Designing an antibody Fv against a Nudix hydrolase

The target is a Nudix hydrolase domain-containing protein from Pseudomonadota, possibly a single domain of it: MPAPALRPGCAALAVMVRGDRVLLVRRANPPDAGLWGFPGGRIEWGETAASAAARELAEETGIQGTPGAVLPVIEAMDRAADGTVRHHYLMVPVLCRWLAGEGAPADDALEVGWFTAGDLETVATQLSDCVAEVAGLAFQAAHAD

The binder starts as this antibody Fv: VH: QVQLQESGPGLVKPSETLSLTCTVSGFSIKFIALHWVRQAPGKGLEWLGVIYPSGNTGYNTPFTSRLTISVDTSKNQFSLKLSSVTAADTAVYYCARMGRRGKTHWGQGTLVTVSS VL: EIVLTQSPDFQSVTPKEKVTITCRASQSIEDDLHWYQQKPDQSPKLLIKHASSLVSGIPSRFSGSGSGTDFTLTINSLEAEDAATYYCQQRFDIPRTFGQGTKLEIK

Here is the predicted structure of the unmutated complex.
């Protein structure tokens, strides 16, 4: 049998703005252990990005959110010291409107938190890559009305 | 407390349709992917399929022509139908929640015997 | 589909001994390998998630390791209550698949 070809994976991020805050989770496990990022995970075969975002949000935090607009796709790539690509994902940020739940960490998250734009500046070194950029786009989308 | 509970007939005749319902309490299934798994007596675990919040399904290859998984969010239930059963379909059937980063919960399982 | 092959199929063991069970995947599944314990007439019980993360409430004598294609479940000092069948499962892709199982019995 032929060996499987390497391809970038696809993931969805649940981007929830509630008031002047975005929802983040702090990871317990690699990659990004100890860092804050959006809830999210792999889009499963046969699943839409919107469905995956809402599902990952509920699975990781217990918060129910209705998926809406998609923000610009993000590339996440991780390389070993020798240049070997260890992980390569295209990530689809999906705006989620709060429906129910206040949030509690699931087994692979240390904390759940709500961050203002100012909070994100204060903890910038504790954020996973691209979190500040996506949060900025999310805040702009929430204020467009 | 979280509970998944399988229910349905324990005996099904060959060529008929096996029909089971999983009733969920302790969490809303609205945004949760839900799975069916079975285990023939003395055998290993066999994944049957999944239903996603969107209503899309993924079925294990041997079952694609016979399996239907459906959900009723208003009752917090999801169901399995397996058509044209034979003795090979005799098994304990489990409903389950098994997210990559989320909680894992299994029902207690229900034995379905396919026999004349 | 991703095939998981466990080894051994069966092992008779003495209490207090170290037990090692392996699971090999037919392609890389990163760390998305999970271990279950199943006792007769019970549903599977999750022991280890993501190859190495011990589930809350599971005794510390259980540990998991590995990534990619080769994974190991270790019981560092076997207890009589650990007699059961053990399964690995991948959640990397659909269809989800399980290893064929490893039955542990106490001598």
């Amino acid at each position: 049998m032929p060996a499987p070809a390497l391809r970038p994976g696809c993931a969805a991020l649940a981007v929830m703005v509630r008031g002047d805050r975005v929802l983040l989770v702090r990871r317990a496990n690699p990659p990004d252990a100890g860092l804050w990022g959006f809830p999210g995970g792999r889009i499963e075969w046969g699943e839409t990005a919107a469905s995956a975002a809402a599902r990952e949000l509920a699975e990781e935090t217990g918060i129910q959110g209705t998926p809406g607009a998609v923000l610009p796709v993000i590339e996440a790539m991780d390389r070993a010291a020798d240049g070997t690509v260890r992980h390569h994902y295209l990530m689809v940020p999906v705006l989620c409107r709060w429906l129910a739940g206040e949030g509690a960490p699931a087994d692979d998250a240390l904390e759940v938190g709500w961050f203002t734009a100012g909070d994100l500046e204060t903890v910038a070194t504790q954020l996973s890559d691209c979190v500040a950029e996506v949060a900025g786009l999310a805040f702009q989308a929430a204020h467009a009305d | 407390q979280v509970q998944l509970q399988e229910s349905g007939p324990g005996l099904v005749k060959p060529s008929e349709t096996l029909s089971l319902t999983c009733t969920v309490s302790g969490f809303s299934i609205k945004f949760i992917a839900l799975h069916w798994v079975r285990q023939a007596p003395g055998k290993g675990l066999e994944w049957l399929g999944v239903i996603y919040p969107s209503g899309n399904t993924g079925y294990n290859t041997p079952f694609t022509s016979r399996l239907t998984i459906s959900v009723d969010t208003s009752k917090n239930q999801f169901s399995l139908k397996l058509s044209s059963v034979t003795a090979a379909d005799t098994a304990v059937y489990y409903c389950a929640r098994m997210g990559r980063r989320g909680k894992t919960h299994w029902g207690q399982g229900t034995l379905v015997t396919v026999s004349s | 589909e991703i095939v998981l092959t466990q080894s051994p199929d069966f092992q008779s063991v003495t209490p207090k001994e170290k037990v090692t069970i392996t699971c090999r995947a037919s392609q890389s599944i990163e760390d998305d390998l999970h271990w279950y314990q199943q006792k007769p007439d019970q549903s599977p019980k999750l022991l280890i998630k993501h190859a190495s993360s011990l589930v809350s409430g599971i005794p510390s004598r259980f540990s998991g390791s590995g990534s990619g294609t080769d994974f190991t479940l270790t019981i560092n000092s076997l207890e009589a209550e650990d007699a059961a069948t053990y399964y690995c499962q991948q959640r990397f892709d659909i269809p989800r698949t399980f290893g064929q199982g490893t039955k542990l019995e106490i001598k």

The site includes a loop from Glu44 to Thr48 carrying Trp45, the neighbouring Arg42, and an acidic patch of Glu56, Glu59, Glu60, Asp107 and Asp108. Heavy- and light-chain binder residues carry H: and L:, numbered sequentially along each chain; target residues have no prefix. Every structure and outcome here is computed rather than measured. Each step mutates the incumbent, the best design so far.

Does H:S28N + H:Y52N + L:S53T help or harm binding? H:Tyr52 rests against Glu44 and Glu47 and hydrogen-bonds to the Trp45 backbone, while H:Ser28 and L:Ser53 graze Gln64 and Asn29, respectively. It is predicted to harm binding greatly. No reliable pose emerges; losing the tyrosine, the best-connected of the three, is a plausible cause.

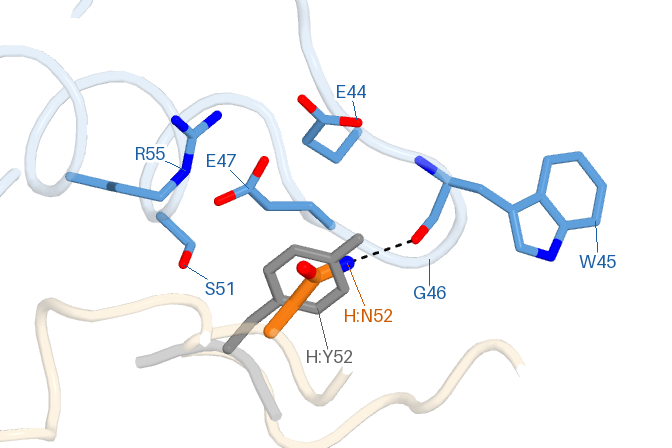
H:Y52N is shown near Glu44, Trp45 and Glu47, with the old side chain gray, the new one orange and target residues blue. In every panel, a dashed line is a polar contact in that particular model; a bond that most other predictions lack is treated as absent in the text.

Could H:I32K + H:R101W weaken the interaction? H:Ile32 contacts Ala58, and H:Arg101 forms salt bridges with Glu60 and Asp108, despite lying near Arg27. Yes, predicted binding weakens sharply, and the binder cannot be placed with confidence. Removing a positive charge from the acidic patch may be responsible.

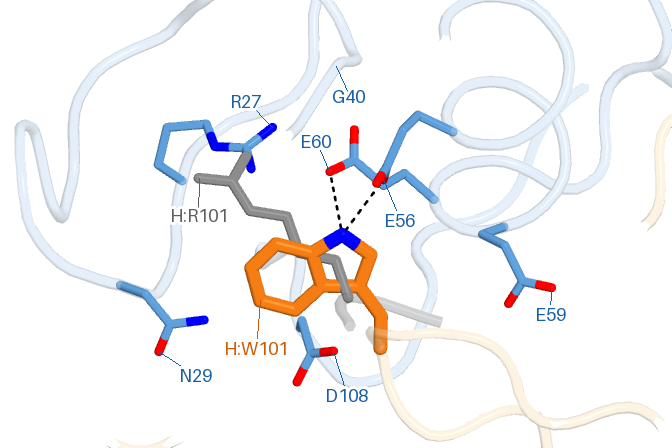
H:R101W is shown with Arg27, Glu60 and Asp108.

Does H:A33Y + L:S53Y gain affinity? H:Ala33 lightly touches Arg55 and Glu59, as L:Ser53 does Asn29. No, predicted affinity falls steeply. The larger rings may not fit, though there is no dependable structure to check.

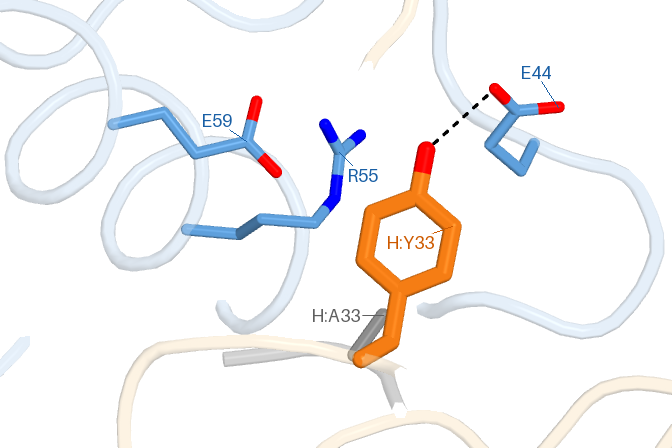
H:A33Y is shown with Arg55 and Glu59.

Would H:G58V + H:M98L + L:R91L bind less well than the incumbent? H:Gly58 and H:Met98 make no lasting target contact, and L:Arg91 brushes Arg42. No, it is predicted to bind far better, and it becomes the incumbent. H:Val58 settles against Trp45, while neither leucine steadily touches the target. H:Phe27 and H:Tyr52 gain contacts, though H:Pro53 leaves Arg55 and L:Glu30 leaves Tyr89. Covering the tryptophan with a hydrophobic group and removing a positive charge near Arg42 could both contribute.

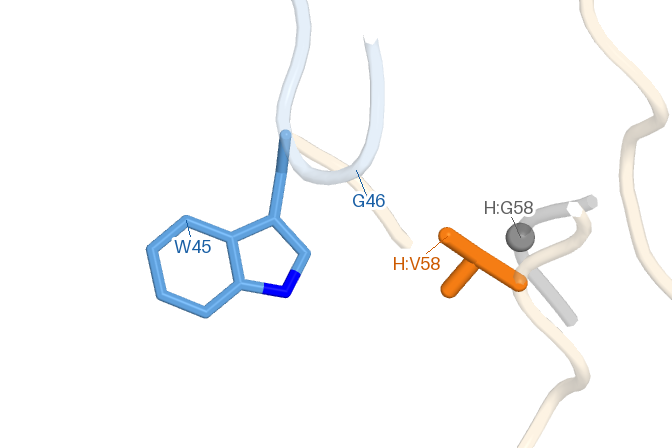
H:G58V is shown with Trp45 and Gly46.

After H:S28R + L:I94T, does binding go down? H:Ser28 scarcely reaches Gln64, and L:Ile94 lies against Trp45. No, predicted binding stays about level, so the incumbent remains. H:Arg28 hydrogen-bonds to Gln64 and contacts Leu99, while L:Thr94 hydrogen-bonds to Glu44. The new polar contacts may merely offset the lost hydrophobic one.

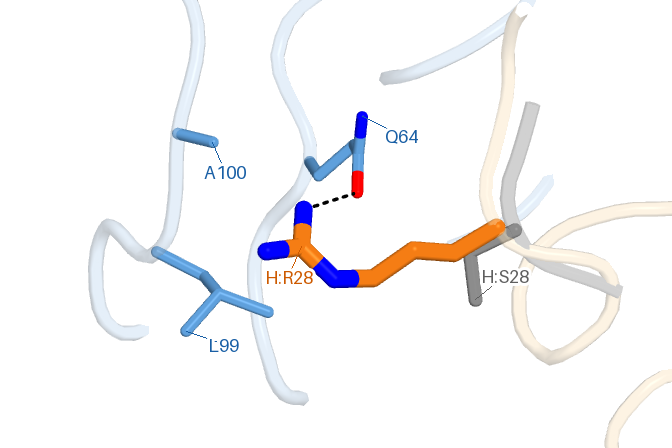
H:S28R is shown with Gln64 and Leu99.

With H:Y52I + H:S54D + H:R101Y, would the binder hold on more firmly? H:Tyr52 lines the loop from Glu44 to Glu47, H:Ser54 grazes Thr48 and Ser51, and H:Arg101 pairs with Glu56, Glu60 and Asp108. No, the modelled hold is far less firm, with no trustworthy pose. Two well-connected side chains disappear together, which probably obscures any effect of the aspartate.

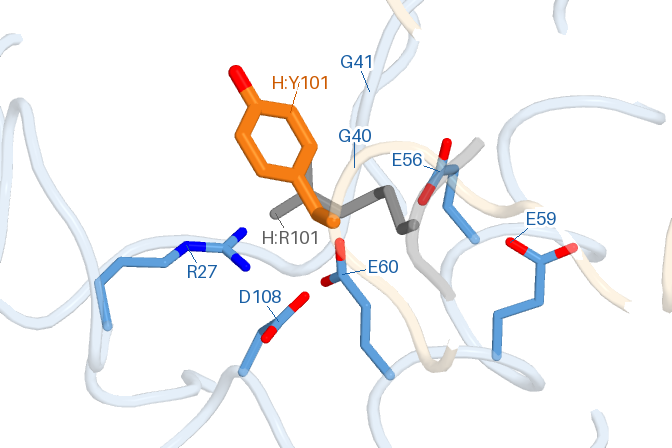
H:R101Y is shown with Glu56, Glu60 and Asp108.

Is H:I32Q + H:G102I helpful or harmful? H:Ile32 now has no steady contact, and H:Gly102 just reaches Asp107. It is predicted to help, and both mutations join the incumbent. H:Ile102 leans on Glu59, H:Gln32 skims Ala58 and Glu59, and the H:Lys103 backbone hydrogen-bonds to Asp107, although H:Phe27 loses its contacts. Replacing flexible glycine may steady the binder's loop while adding contact surface.

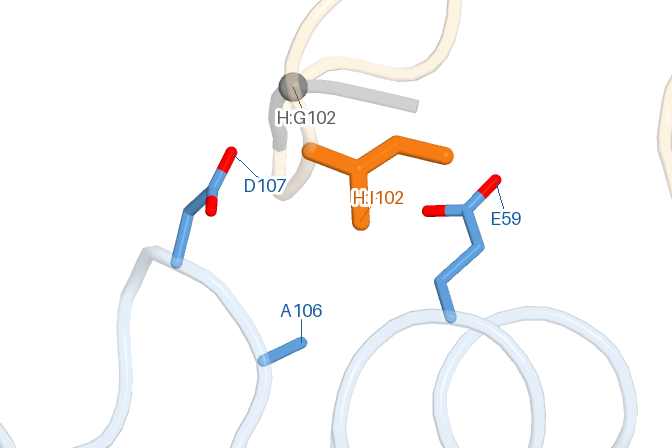
H:G102I is shown with Glu59 and Asp107.

Could H:V58F + L:I94V weaken the interaction? H:Val58 and L:Ile94 both sit against Trp45. Yes, weaker binding is expected. Both replacements still touch Trp45, but H:Tyr52 stops packing against it, suggesting that the fit around this tryptophan is sensitive to side-chain size.

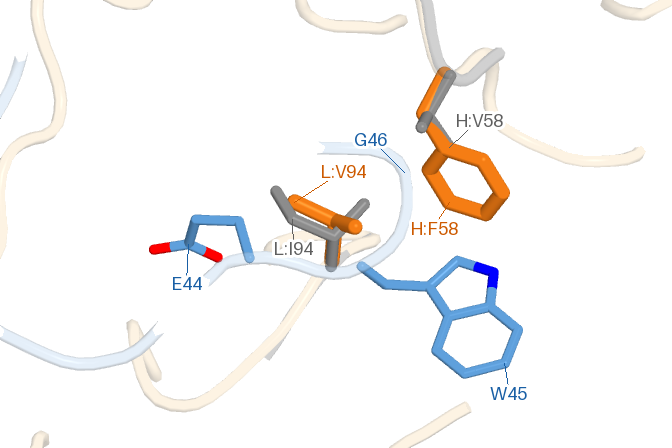
L:I94V and H:V58F are shown with Glu44, Trp45 and Gly46.

Is H:V58Q + H:R101W a gain in affinity? H:Val58 touches Trp45, while H:Arg101 engages Glu56, Glu60, Asp108 and the Gly40 backbone. No, computed affinity drops greatly. H:Gln58 contacts Trp45 and Gly46, and H:Trp101 hydrogen-bonds to Glu56 and Glu60. Neutral hydrogen bonds probably replace salt bridges poorly here, and H:Tyr52 again loses its packing against Trp45.

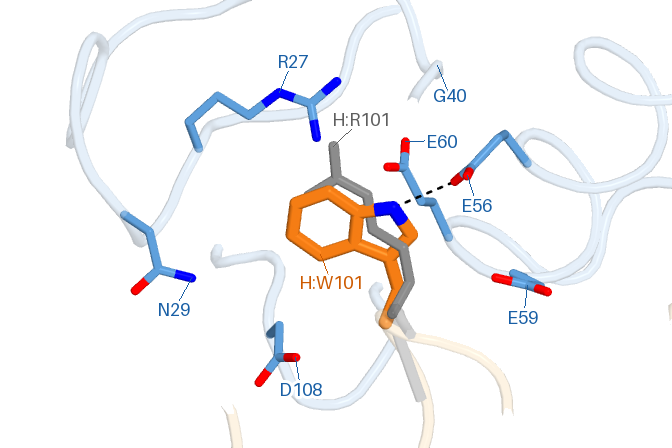
H:R101W is shown with Glu56, Glu59, Glu60 and Asp108.

Would H:Y52I + H:N56S + H:R101G bind less well? H:Tyr52 lines the Trp45 loop, H:Asn56 hydrogen-bonds to the Gly46 backbone, and H:Arg101 occupies the acidic patch. Yes, far less well by prediction, with no convincing pose. The likely reason is that the grip on both loop and patch is undermined at once.

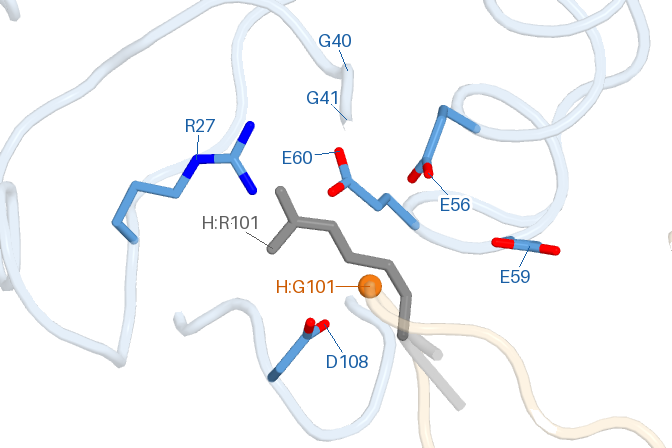
H:R101G is shown with Gly40, Glu56, Glu60 and Asp108.

Does binding go down after H:A33E + H:Y52S? H:Ala33 only brushes Arg55, whereas H:Tyr52 spans Glu44 to Glu47. Yes, predicted binding goes far down, and the pose is uncertain. Serine cannot supply the ring's broad surface, though enlarging H:Ala33 may also be costly.

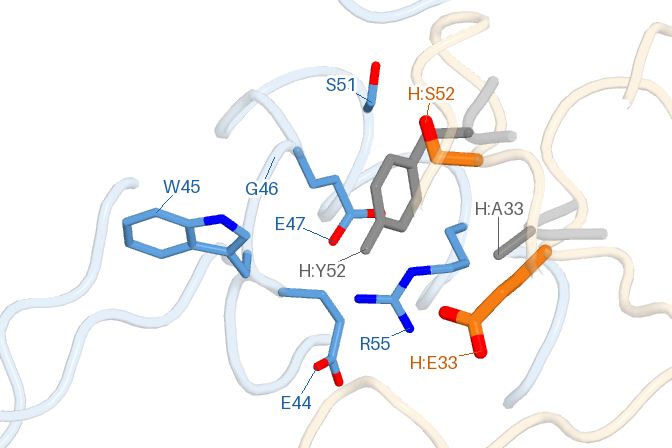
H:Y52S and H:A33E are shown with Trp45, Glu47 and Arg55.

Given H:I102Y + H:K103N + L:R96Y, would the grip be firmer? H:Ile102 contacts Glu59, the H:Lys103 backbone bonds to Asp107, and L:Arg96 forms a salt bridge with Glu44. No, the predicted grip is looser. H:Tyr102 hydrogen-bonds to Glu56 and Glu60, while H:Arg101 loses its bridge to Glu56. H:Asn103 keeps the backbone bond, and L:Tyr96 offers Glu44 only a hydrogen bond. Trading charge pairs for neutral contacts may explain the decline.

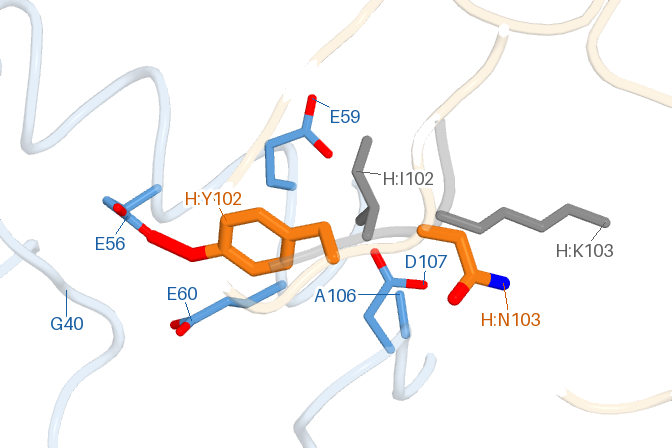
H:I102Y and H:K103N are shown with Glu56, Glu60 and Asp107.

Does H:R101K + H:I102V help or harm? H:Arg101 bridges to Glu56, Glu60 and Asp108, and H:Ile102 rests on Glu59. Neither, really: predicted binding is similar, and the incumbent stands. H:Lys101 keeps the glutamate bridges and the Gly40 bond, and H:Val102 still meets Glu59. The Asp108 bridge and the H:Lys103 bond to Asp107 go, so positive charge between the glutamates seems to matter more than arginine itself.

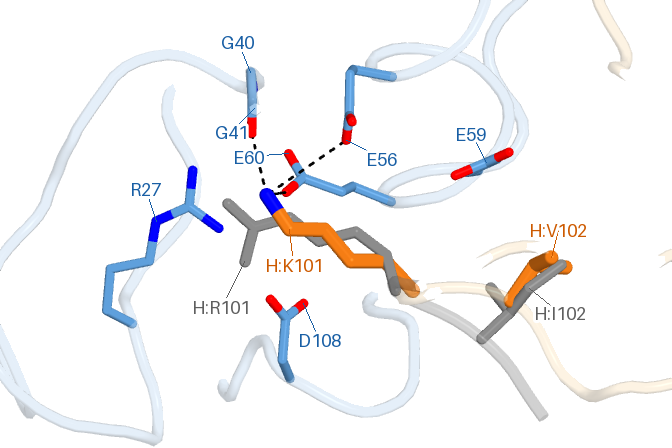
H:R101K and H:I102V are shown with Glu56, Glu59 and Glu60.

Might H:N56I + L:I94W weaken the interaction? H:Asn56 bonds to the Gly46 backbone, and L:Ile94 touches Trp45. Yes, a large loss is predicted, leaving no reliable pose. An isoleucine side chain cannot make that hydrogen bond, and the added tryptophan may crowd the target's loop.

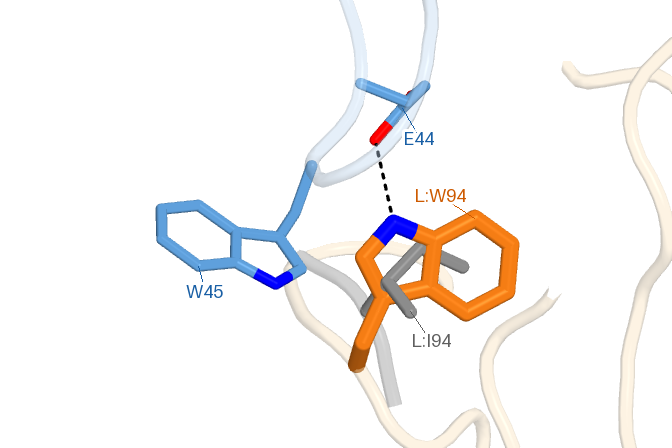
L:I94W is shown with Glu44 and Trp45.

Does H:S54D + H:R101K raise affinity? H:Ser54 lightly touches Thr48 and Ser51, and H:Arg101 holds the acidic patch. Yes, predicted affinity improves, and this becomes the incumbent. H:Asp54 hydrogen-bonds to the side chain and backbone of Thr48, and its own backbone bonds to Ser51. H:Lys101 retains the glutamate bridges, while H:Asn56 loses its Gly46 bond. The aspartate's network is the likelier source of the gain, although neither mutation is tested alone.

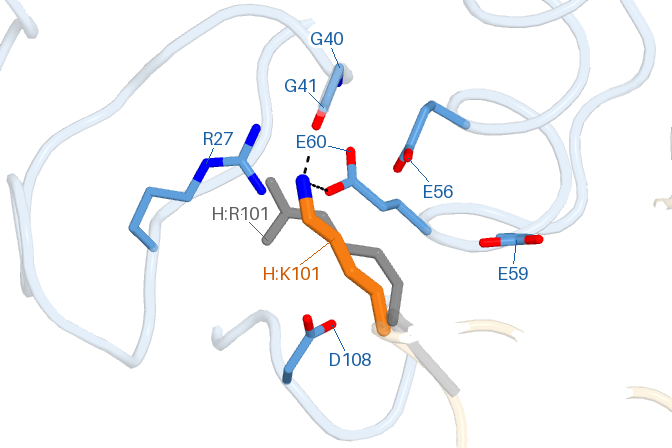
H:R101K is shown with Gly40, Glu56, Glu60 and Asp108.

Would H:N56E + H:R100G + L:F92G bind less well than the incumbent? H:Asn56 grazes Gly46 and Thr48, H:Arg100 pairs with Glu44, and both H:Arg100 and L:Phe92 lie against Arg42. Yes, it is expected to bind far less well. H:Glu56 hardly reaches Gly46, H:Gly100 makes no lasting contact, and L:Gly92 offers Arg42 only a backbone hydrogen bond. H:Asp54 also loses part of its network. Stripping the side chains around Arg42 and Glu44 probably outweighs any relief of repulsion between the arginines.

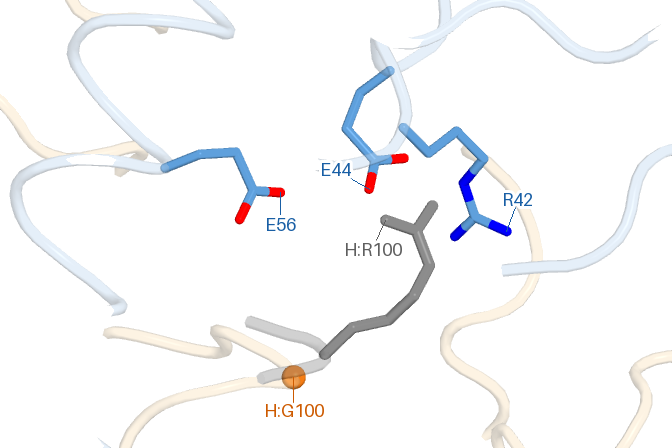
H:R100G is shown with Arg42 and Glu44.

After H:K103R + L:F92D + L:I94Y, does binding fall? H:Lys103 now just brushes Asp107, L:Phe92 covers Arg42, and L:Ile94 contacts Glu44 and Trp45. Yes, computed binding falls. H:Arg103 gains a salt bridge to Asp107 as L:Lys49 loses its own, and L:Tyr94 still touches Trp45. L:Asp92 scarcely meets Arg42, which also loses its bridge to L:Glu30. The added acid apparently fails to repay the lost aromatic contact.

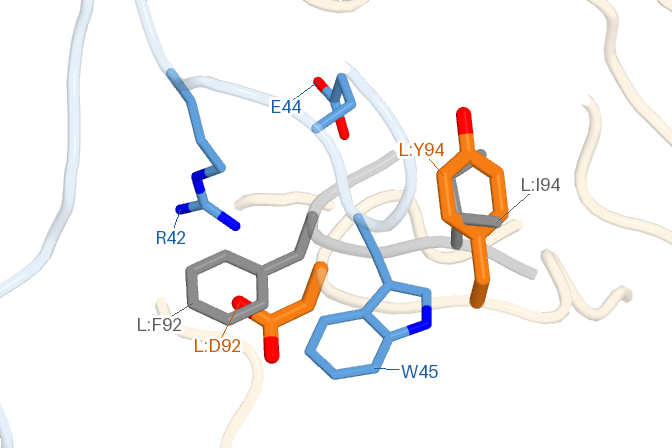
L:I94Y and L:F92D are shown with Arg42, Glu44 and Trp45.

The best design overall carries H:I32Q + H:S54D + H:G58V + H:M98L + H:R101K + H:G102I + L:R91L. It has a confidently modelled interface and is predicted to bind far better than the start: VH: QVQLQESGPGLVKPSETLSLTCTVSGFSIKFQALHWVRQAPGKGLEWLGVIYPDGNTVYNTPFTSRLTISVDTSKNQFSLKLSSVTAADTAVYYCARLGRKIKTHWGQGTLVTVSS VL: EIVLTQSPDFQSVTPKEKVTITCRASQSIEDDLHWYQQKPDQSPKLLIKHASSLVSGIPSRFSGSGSGTDFTLTINSLEAEDAATYYCQQLFDIPRTFGQGTKLEIK

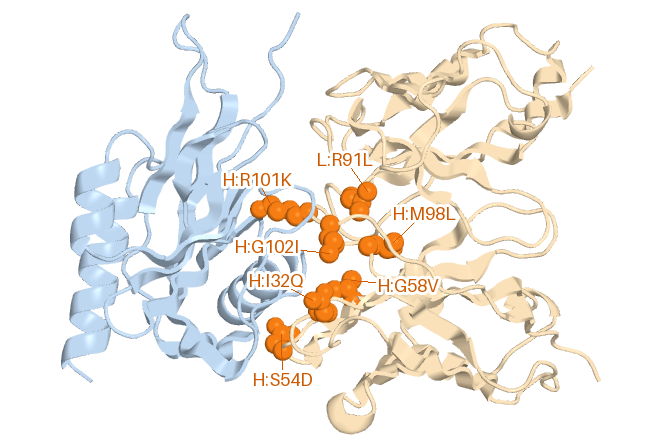
The final complex is shown with the target pale blue, the binder pale orange and side chains that differ from the start as orange spheres.

Since mutations always come in groups, each position's preference is an inference. Along the Trp45 loop, the predictions favor aromatic H:Tyr52, modestly sized hydrophobic H:Val58 and L:Ile94, and hydrogen-bonding H:Asp54 beside Thr48. At the acidic patch they favor lysine or arginine at H:101, with isoleucine or perhaps valine at H:102. In the final model, H:Arg100 and L:Arg96 pair with Glu44, and L:Lys49 with Asp107. L:Glu30, L:Asp32 and L:Phe92 surround Arg42, while H:Phe31 covers Ala54 and Gln64.

The predictions argue against removing the ring at H:52 or L:92, neutralizing H:100, H:101 or L:96, enlarging H:Ala33, or placing bulky aromatics at H:58 or L:94.